# Mutating a minibinder against a DUF4332 domain-containing protein

The target is a DUF4332 domain-containing protein from Cyanobacteriota.

Target sequence: MQGKSWPINKLPRLDETTRSRLESLGIQTTEDLLKKGQTAAGKSAIAHHLQQKPQQINKWLIMADLARVESVGCDYCGLLLHGGIASIEQLSQMHPQKLHRQILKLQVSLFKRKDYCPPVETVQKWIQEAKQLIINN

Starting binder: MSKKEKRRLRELLKFEIEMFKSFEKELKKIKKSSSSSSSSEEVRNIEIALAFLEDDRDEAEEKLEELD

The predicted pose of the binder on its target:
């Protein structure tokens, strides 16, 4: 599988119980999660083992997929999901200024500052790297 | 968990809850302004994000209640 892989405990808001249960399924990395969650049957098996709803598994799969983009990683996969970006394909098709403006609106509405808002150059890198992953598939 | 650690966790959870509420509000505005000029895929992805924000907020609210 192409793209970056991370220790599973780096996914945002993934608690220790969930990490331990994923490890018992042989899922130690975001790549492992994506491979085992590729099919509806695989996703259902993970949800059953975690004792969680399939929708919760979708959340981690989306974040793991976005984290394949190195400059997004586990630091920004949650922000992108909460900002309405649900796949690398979608990310690759975004205009950098539009995406940056969307993220800025989300961050400024809460903080009145740009401390958590990546500059447009970082957003451009996300999109360029996502395009590379799509092409190399 | 110490009293100091509980106090820090309580403040973190309160912050996260306010952050999720703020993101929900802004995404609803973007959805409304986008529904006349955006693809159905963009609207669907915003709806997915809203569902996850609600779930994350509910989880944080439950954890905060357990600390109290």
């Amino acid at each position: 599988m192409q793209g970056k892989s991370w220790p599973i405990n780096k996914l945002p808001r993934l608690d220790e119980t969930t990490r331990s249960r994923l490890e018992s399924l042989g899922i130690q990395t975001t790549e492992d999660l994506l491979k085992k969650g590729q099919t509806a049957a695989g996703k259902s098996a993970i949800a059953h083992h975690l004792q969680q709803k399939p929708q919760q598994i979708n959340k981690w799969l989306i974040m793991a997929d976005l984290a394949r983009v190195e400059s997004v990683g586990c630091d920004y996969c949650g922000l992108l999901l909460h900002g309405g970006i649900a796949s690398i394909e979608q990310l690759s098709q975004m205009h950098p200024q539009k995406l940056h403006r969307q993220i800025l609106k989300l961050q400024v509405s809460l903080f009145k500052r740009k401390d958590y808002c990546p500059p447009v150059e970082t957003v451009q890198k996300w999109i360029q790297e996502a395009k590379q992953l799509i092409i190399n598939n | 968990m110490s009293k100091k650690e509980k106090r820090r966790l309580r403040e973190l959870l309160k912050f996260e809850i306010e952050m999720f509420k703020s993101f929900e509000k802004e995404l609803k505005k973007i959805k409304k302004s986008s529904s006349s000029s955006s693809s159905s895929e963009e609207v669907r992805n915003i709806e997915i994000a809203l569902a996850f924000l609600e779930d994350d907020r509910d989880e944080a609210e439950e954890k905060l209640e357990e600390l109290d």

Every structure and binding outcome here is computed, not measured.

## F20Q+F52W+D56N

The binder's F20, on helix 1, rests against target R13 and H82. On helix 2, F52 contacts target Q55, N58, K59, I62 and L81, while D56 makes salt bridges with target R13 and K59 and a hydrogen bond to H82. The thing to know about this mutant is that it weakens the predicted interaction. It yields no reliable pose, and the effects of the three mutations cannot be separated here.

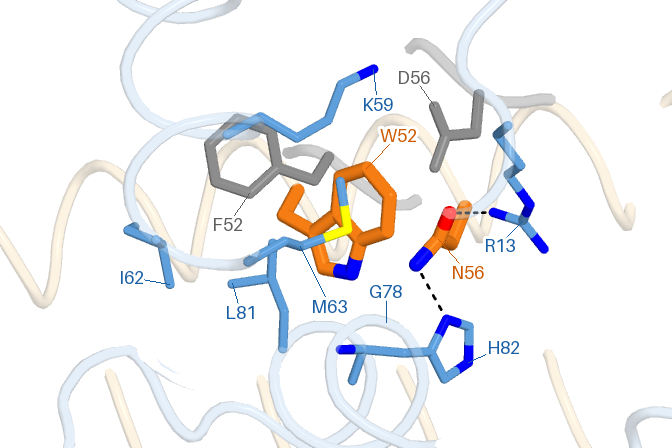
F52W and D56N near target R13, K59, I62, L81 and H82, with old side chains in gray, new ones in orange and target residues in blue. Each close-up shows one of several predicted models, with close polar atoms joined by dashes; only those that persist from model to model count as bonds in the text.

## K32N

The binder's K32, on helix 1, has no consistent target contact. On this prediction, K32N would leave binding about the same. The asparagine finds no partner either, and although binder D55 gains a hydrogen bond to target Q55, the mutation is not kept.

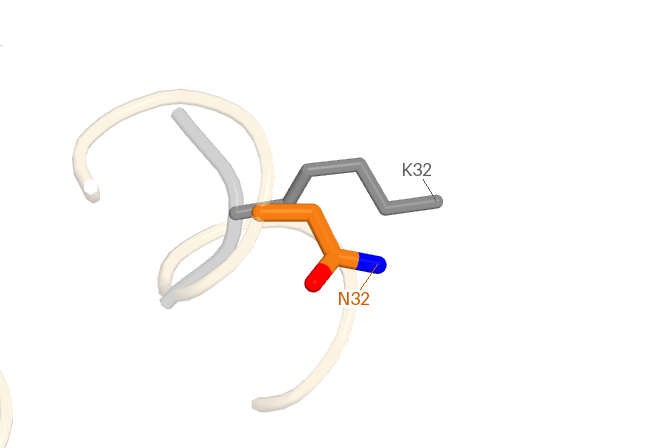
K32N, with no target residue near enough to draw.

## F52D

This puts a carboxylate in place of the binder ring lying against target Q55, N58, K59, I62 and L81. F52D is predicted to be unfavorable for binding. The pose is uncertain, but a charge probably sits poorly beside the target's nonpolar I62 and L81, even with K59 nearby.

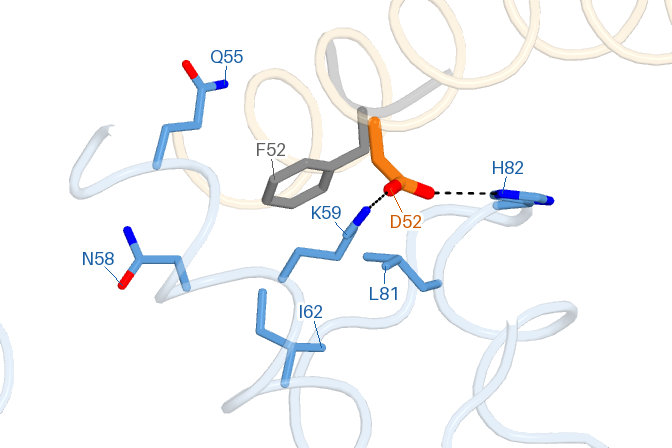
F52D among target Q55, N58, K59, I62 and L81.

## F20Q

Here the binder ring against target R13 and H82 is replaced on its own. F20Q weakens the modelled interaction, and the binder can no longer be placed with confidence. A flat ring can stack against arginine and histidine, and a flexible, polar glutamine is likely a poor substitute.

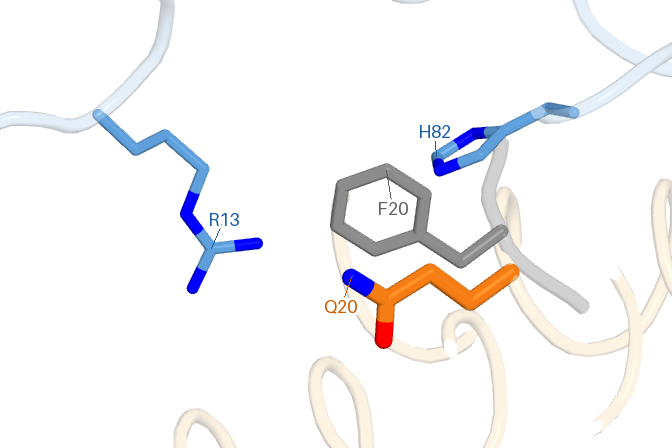
F20Q beside target R13 and H82.

## F20I+L27I+L53V

Binder F20 touches target R13 and H82, binder L27 touches target G83 and L106, and binder L53 touches target H82. On this prediction, the combination would make binding weaker. No dependable pose emerges. All the replacements are hydrophobic but beta-branched, so shape or lower helix propensity may be the problem.

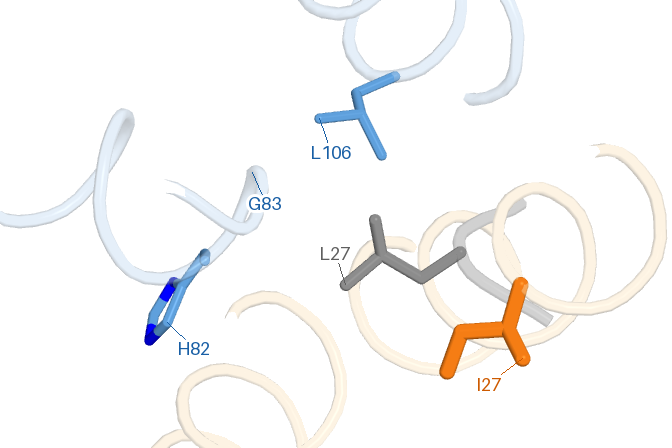
L27I, overlaid on the earlier design's pose, near target H82, G83 and L106.

## E16Y

The binder's E16, on helix 1, forms a salt bridge with target R13. E16Y is computed to be roughly neutral for binding. The tyrosine lies against the same arginine, so ring packing may compensate for the lost charge pair. The starting design remains the running best.

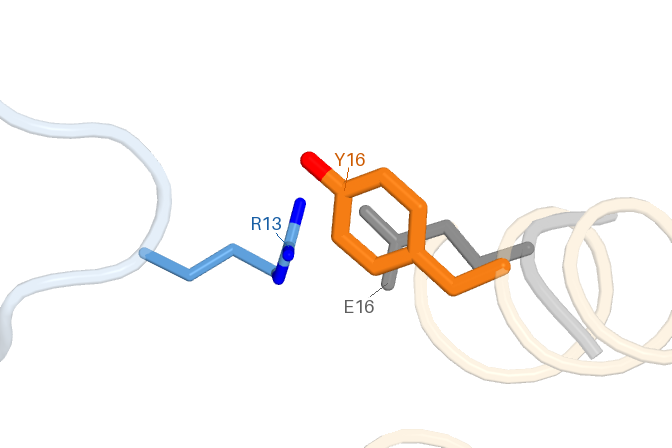
E16Y next to target R13.

## N45G

The binder's N45, on helix 2, sits against target Q90 and hydrogen bonds to it. The thing to know about N45G is that it greatly strengthens the predicted interaction. It becomes the running best.

The glycine only grazes target G84 and Q90. Elsewhere, binder I30 reaches target K105, binder S38 hydrogen bonds to target K98, and binder E42 meets target M94, while binder L27 leaves target G83. Glycine usually costs helix stability, but removing this side chain may let the binder settle into a better fit, worth more than the lost hydrogen bond.

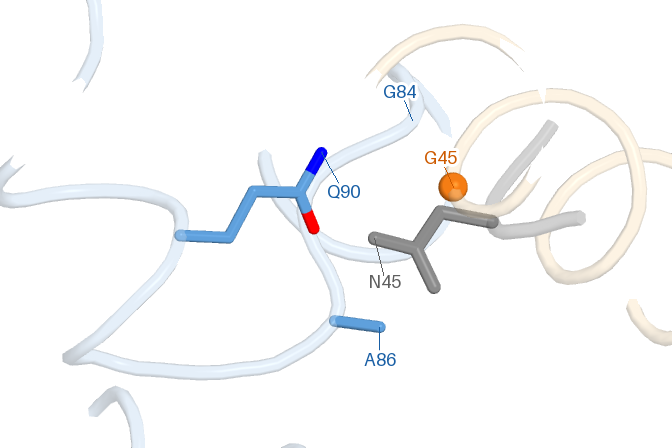
N45G facing target G84, A86 and Q90.

## S22I+I30F+F52V

Binder S22 hydrogen bonds to target S109 and touches L110, and binder I30 contacts target Q102 and K105. Binder F52 occupies the patch around target I62 and L81. On this prediction, the trio would make binding stronger, and it joins N45G in the running best.

The new I22 lies against target S109 and L110, F30 spans target Q102, K105 and L106, and V52 retains only target K59 and L81. Among other shifts, binder L27 trades target L106 for G83. Better nonpolar coverage of the target helix carrying L106 may explain the gain, though no mutation can be credited alone.

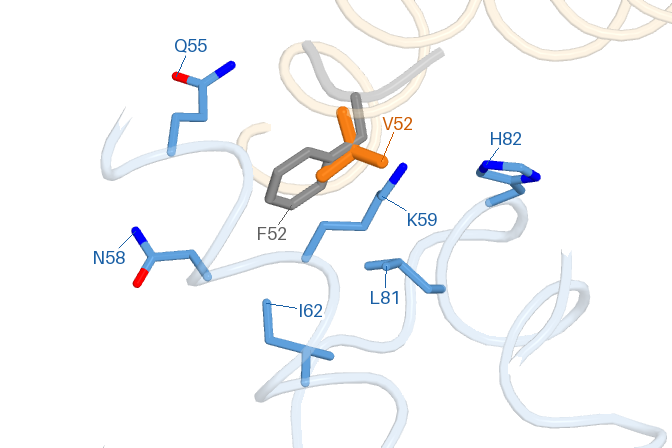
F52V with target Q55, N58, K59, I62 and L81.

## L27S+F30N+D55Y

Binder L27 touches target G83, binder F30 covers target Q102, K105 and L106, and binder D55 hydrogen bonds to target Q55. This mutant is highly unfavorable for predicted binding.

Neither S27 nor N30 holds a steady contact, and binder F20 loses target R13 and H82. The new Y55 does reach target K53, Q55 and Q56. The likeliest cost is the loss of hydrophobic surface from helix 1.

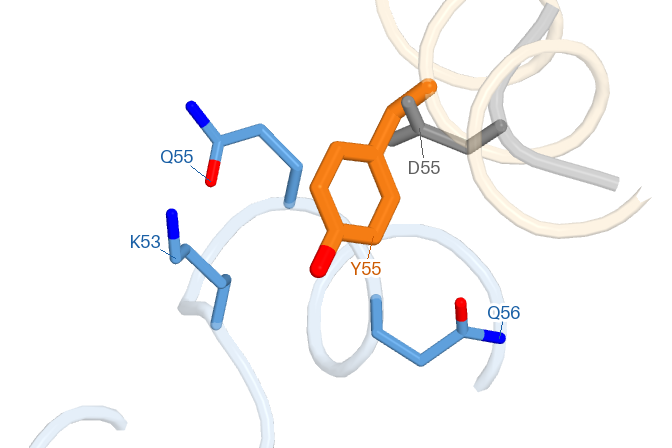
D55Y near target K53, Q55 and Q56.

## E16A+I46M+L53Y

Binder E16 pairs with target R13, binder I46 brushes target G84, and binder L53 rests on target H82. Together these mutations sharply weaken the modelled interaction. There is no trustworthy pose to inspect. Tyrosine could crowd target H82, and alanine offers target R13 neither charge nor ring, but both explanations are guesses.

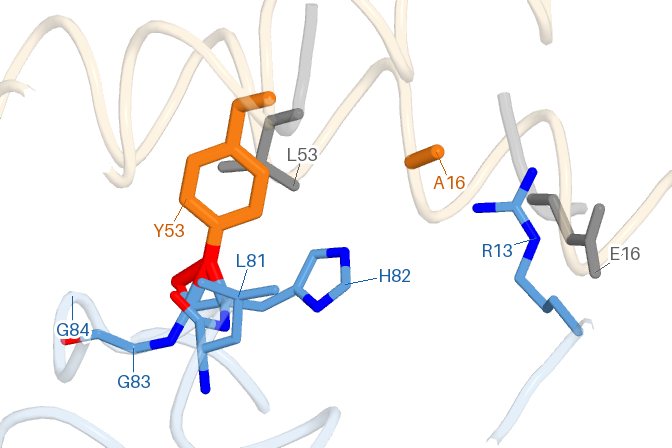
L53Y and E16A with target R13, L81, H82, G83 and G84.

## K29E

The binder's K29, on helix 1, makes no lasting contact with the target. On this prediction, K29E would make binding essentially no different. The glutamate makes none either, which probably explains why the charge reversal is tolerated. It is not carried forward.

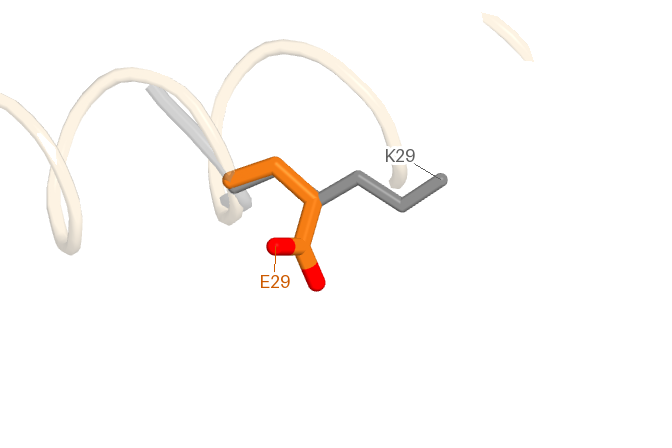
K29E, with no target residue within drawing range.

## M19L

The binder's M19, on helix 1, leans on target L110. M19L is predicted to be unfavorable for binding. Leucine touches the same residue, so the contacts do not explain the loss. Methionine's longer, more flexible chain may simply fit better.

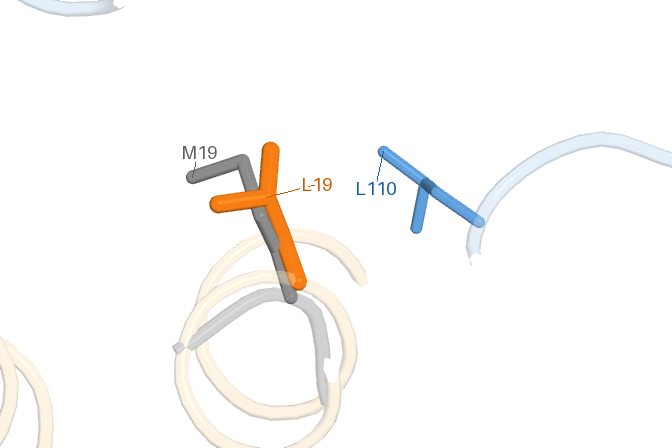
M19L against target L110.

## I22H+L27T+A51L

Binder I22 contacts target S109 and L110, binder L27 contacts target G83, and binder A51 makes a backbone hydrogen bond to target Q55. The thing to know about this set is that it greatly weakens the predicted interaction. The pose is unresolved. Making positions 22 and 27 more polar plausibly spoils helix 1's packing, though extra bulk at 51 could contribute.

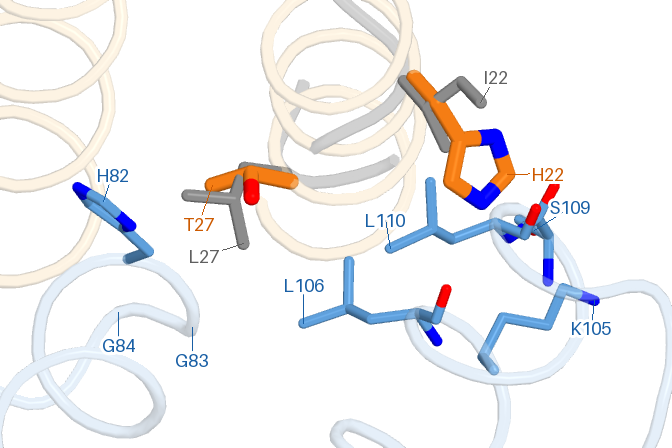
I22H and L27T, overlaid on the earlier design's pose, near target G83, L106, S109 and L110.

## L50G

The binder's L50, on helix 2, has no steady partner on the target. On this prediction, L50G would make binding weaker. Glycine has none either, but binder F23 loses target L79 while binder E16 adds packing against target R13. The effect is presumably indirect, with leucine supporting helix 2 or its packing against helix 1.

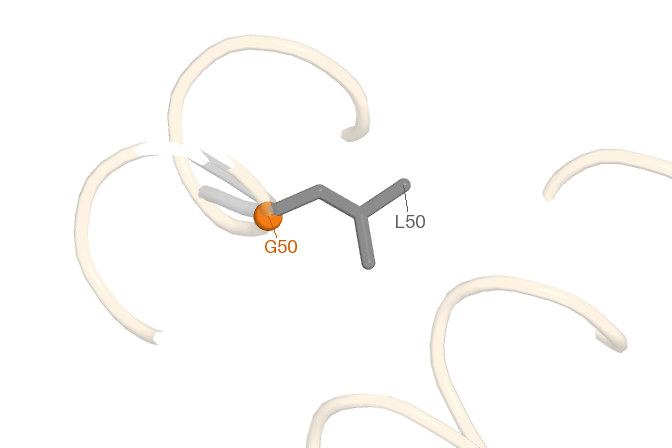
L50G, with no target residue close enough to show.

## F15V+E26Y+E59Y

Binder F15 covers target L110 and F111. Binder E26 lies along target K105, L106 and S109, hydrogen bonding to the serine, and binder E59 sits near the like-charged target D15. The combination is computed to be strongly unfavorable for binding.

The new Y26 keeps the glutamate's contacts and Y59 meets target Q56, but V15 loses its hold. Binder F20 also leaves target R13 and H82, and binder F23 leaves target L79. Disturbed helix 1 packing seems to outweigh any relief of charge repulsion.

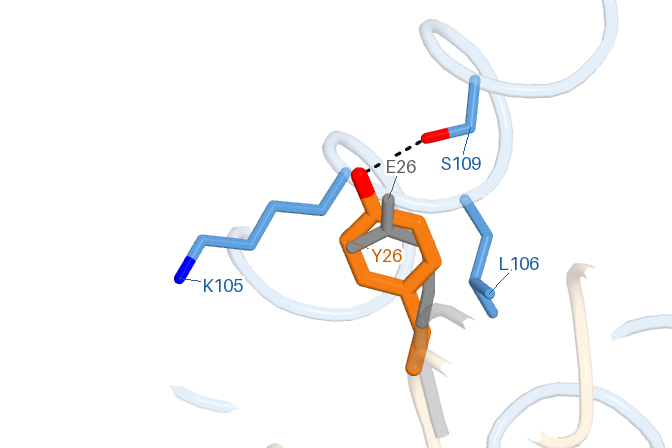
E26Y alongside target K105, L106 and S109.

## E26S+L27M+A49D

Binder E26 contacts target K105, L106 and S109, binder L27 meets target G83, and binder A49 skims target L81, H82 and G84. These mutations severely weaken the predicted interaction, leaving no reliable pose. Aspartate may bury a charge where there is little room, and serine may be too short to replace the glutamate.

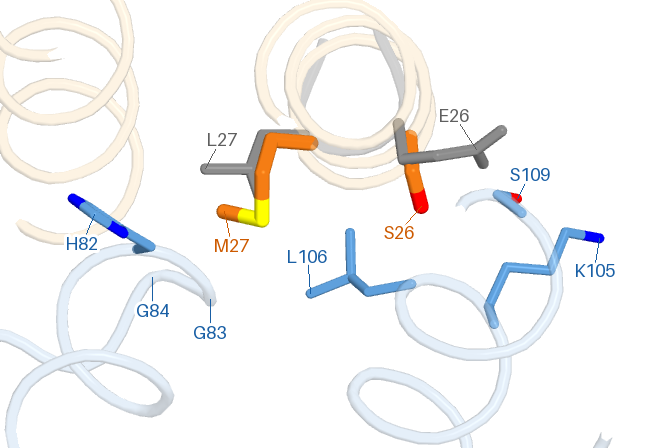
E26S and L27M, overlaid on the earlier design's pose, near target G83, K105, L106 and S109.

## F23L

The binder's F23, on helix 1, nestles among target L79, H82, L106 and L110. On this prediction, F23L would leave binding about where it is, so it is not kept.

Leucine holds all those partners except L79. Binder F15 loses target L110 and F111, and binder F20 loses target R13, while binder F30 and S34 pick up target K98. The gains and losses may roughly cancel.

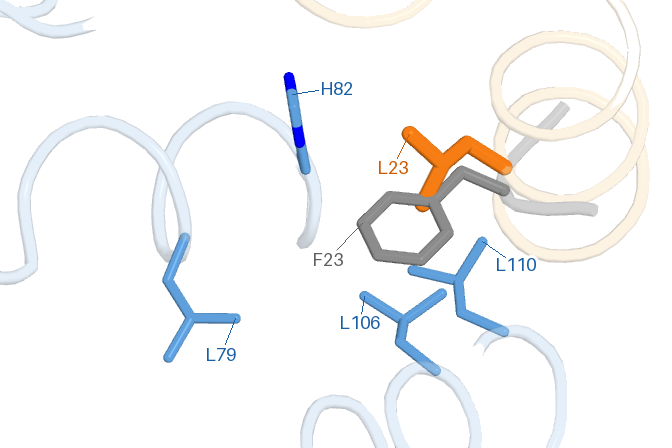
F23L among target L79, H82, L106 and L110.

## A51D

The binder's A51, on helix 2, has a backbone hydrogen bond to target Q55. A51D is about neutral for predicted binding and is not adopted. Aspartate makes no steady contact, suggesting that this hydrogen bond contributes little.

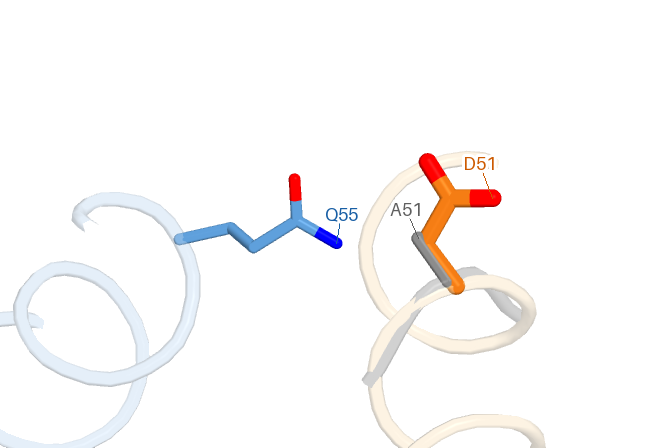
A51D near target Q55.

## F20P+L27M+A49G

Binder F20 lies against target R13 and H82, binder L27 touches target G83, and binder A49 lightly contacts target L81, H82 and G84. The thing to know about this mutant is that it greatly weakens the modelled interaction. It cannot be placed reliably. Proline is the natural suspect, since it removes the ring and tends to break helices, but it is not tested alone.

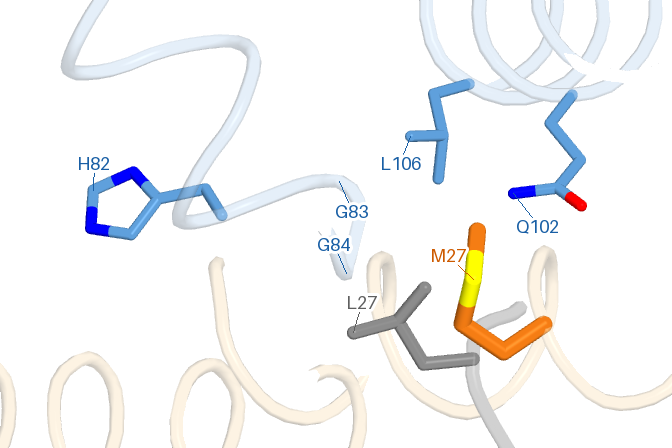
L27M, overlaid on the earlier design's pose, near target H82, G83, G84, Q102 and L106.

## S22I+I30F+N45G+F52V

The best design overall carries these four mutations and is predicted to bind far better than the start, with a confidently modelled interface.

Final binder: MSKKEKRRLRELLKFEIEMFKIFEKELKKFKKSSSSSSSSEEVRGIEIALAVLEDDRDEAEEKLEELD

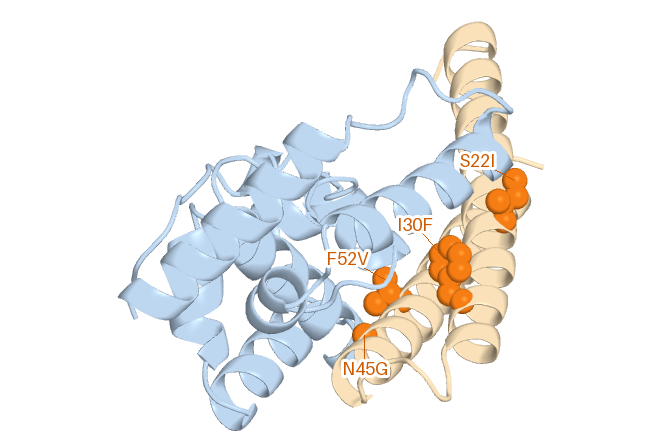
The whole final complex, with the target in pale blue, the binder in pale orange and side chains that differ from the start as orange spheres.

## What this target wants from a binder

The predictions favor a broad hydrophobic face on helix 1. Binder F15, M19, I22, F23 and F30 cover the target helix running from Q102 to F111, with binder E26 hydrogen bonding to target S109 and binder L27 against target G83. Position 23 tolerates leucine, whereas 19 prefers methionine to it. Keep binder F20 against target R13 and H82, since every mutant that replaces it fares worse.

On helix 2, they favor glycine at 45, opposite target G84 and Q90, the only single mutation with a large predicted gain. Position 52 suits a nonpolar side chain beside target L81, and valine suffices in the final combination. Binder L53 and D56 engage target H82, while binder E16, E42 and D56 pair with target R13, K98 and K59, respectively, though tyrosine also serves at 16.

The predictions argue against aspartate at binder position 52 and glycine at 50, even though 50 has no steady target contact. Polar replacements at 22, 27 and 30, charge at 49, tyrosine at 53 and proline at 20 also look risky, but that evidence comes only from combined mutations. Positions 29, 32 and 51 tolerate the polar or charged substitutions tried.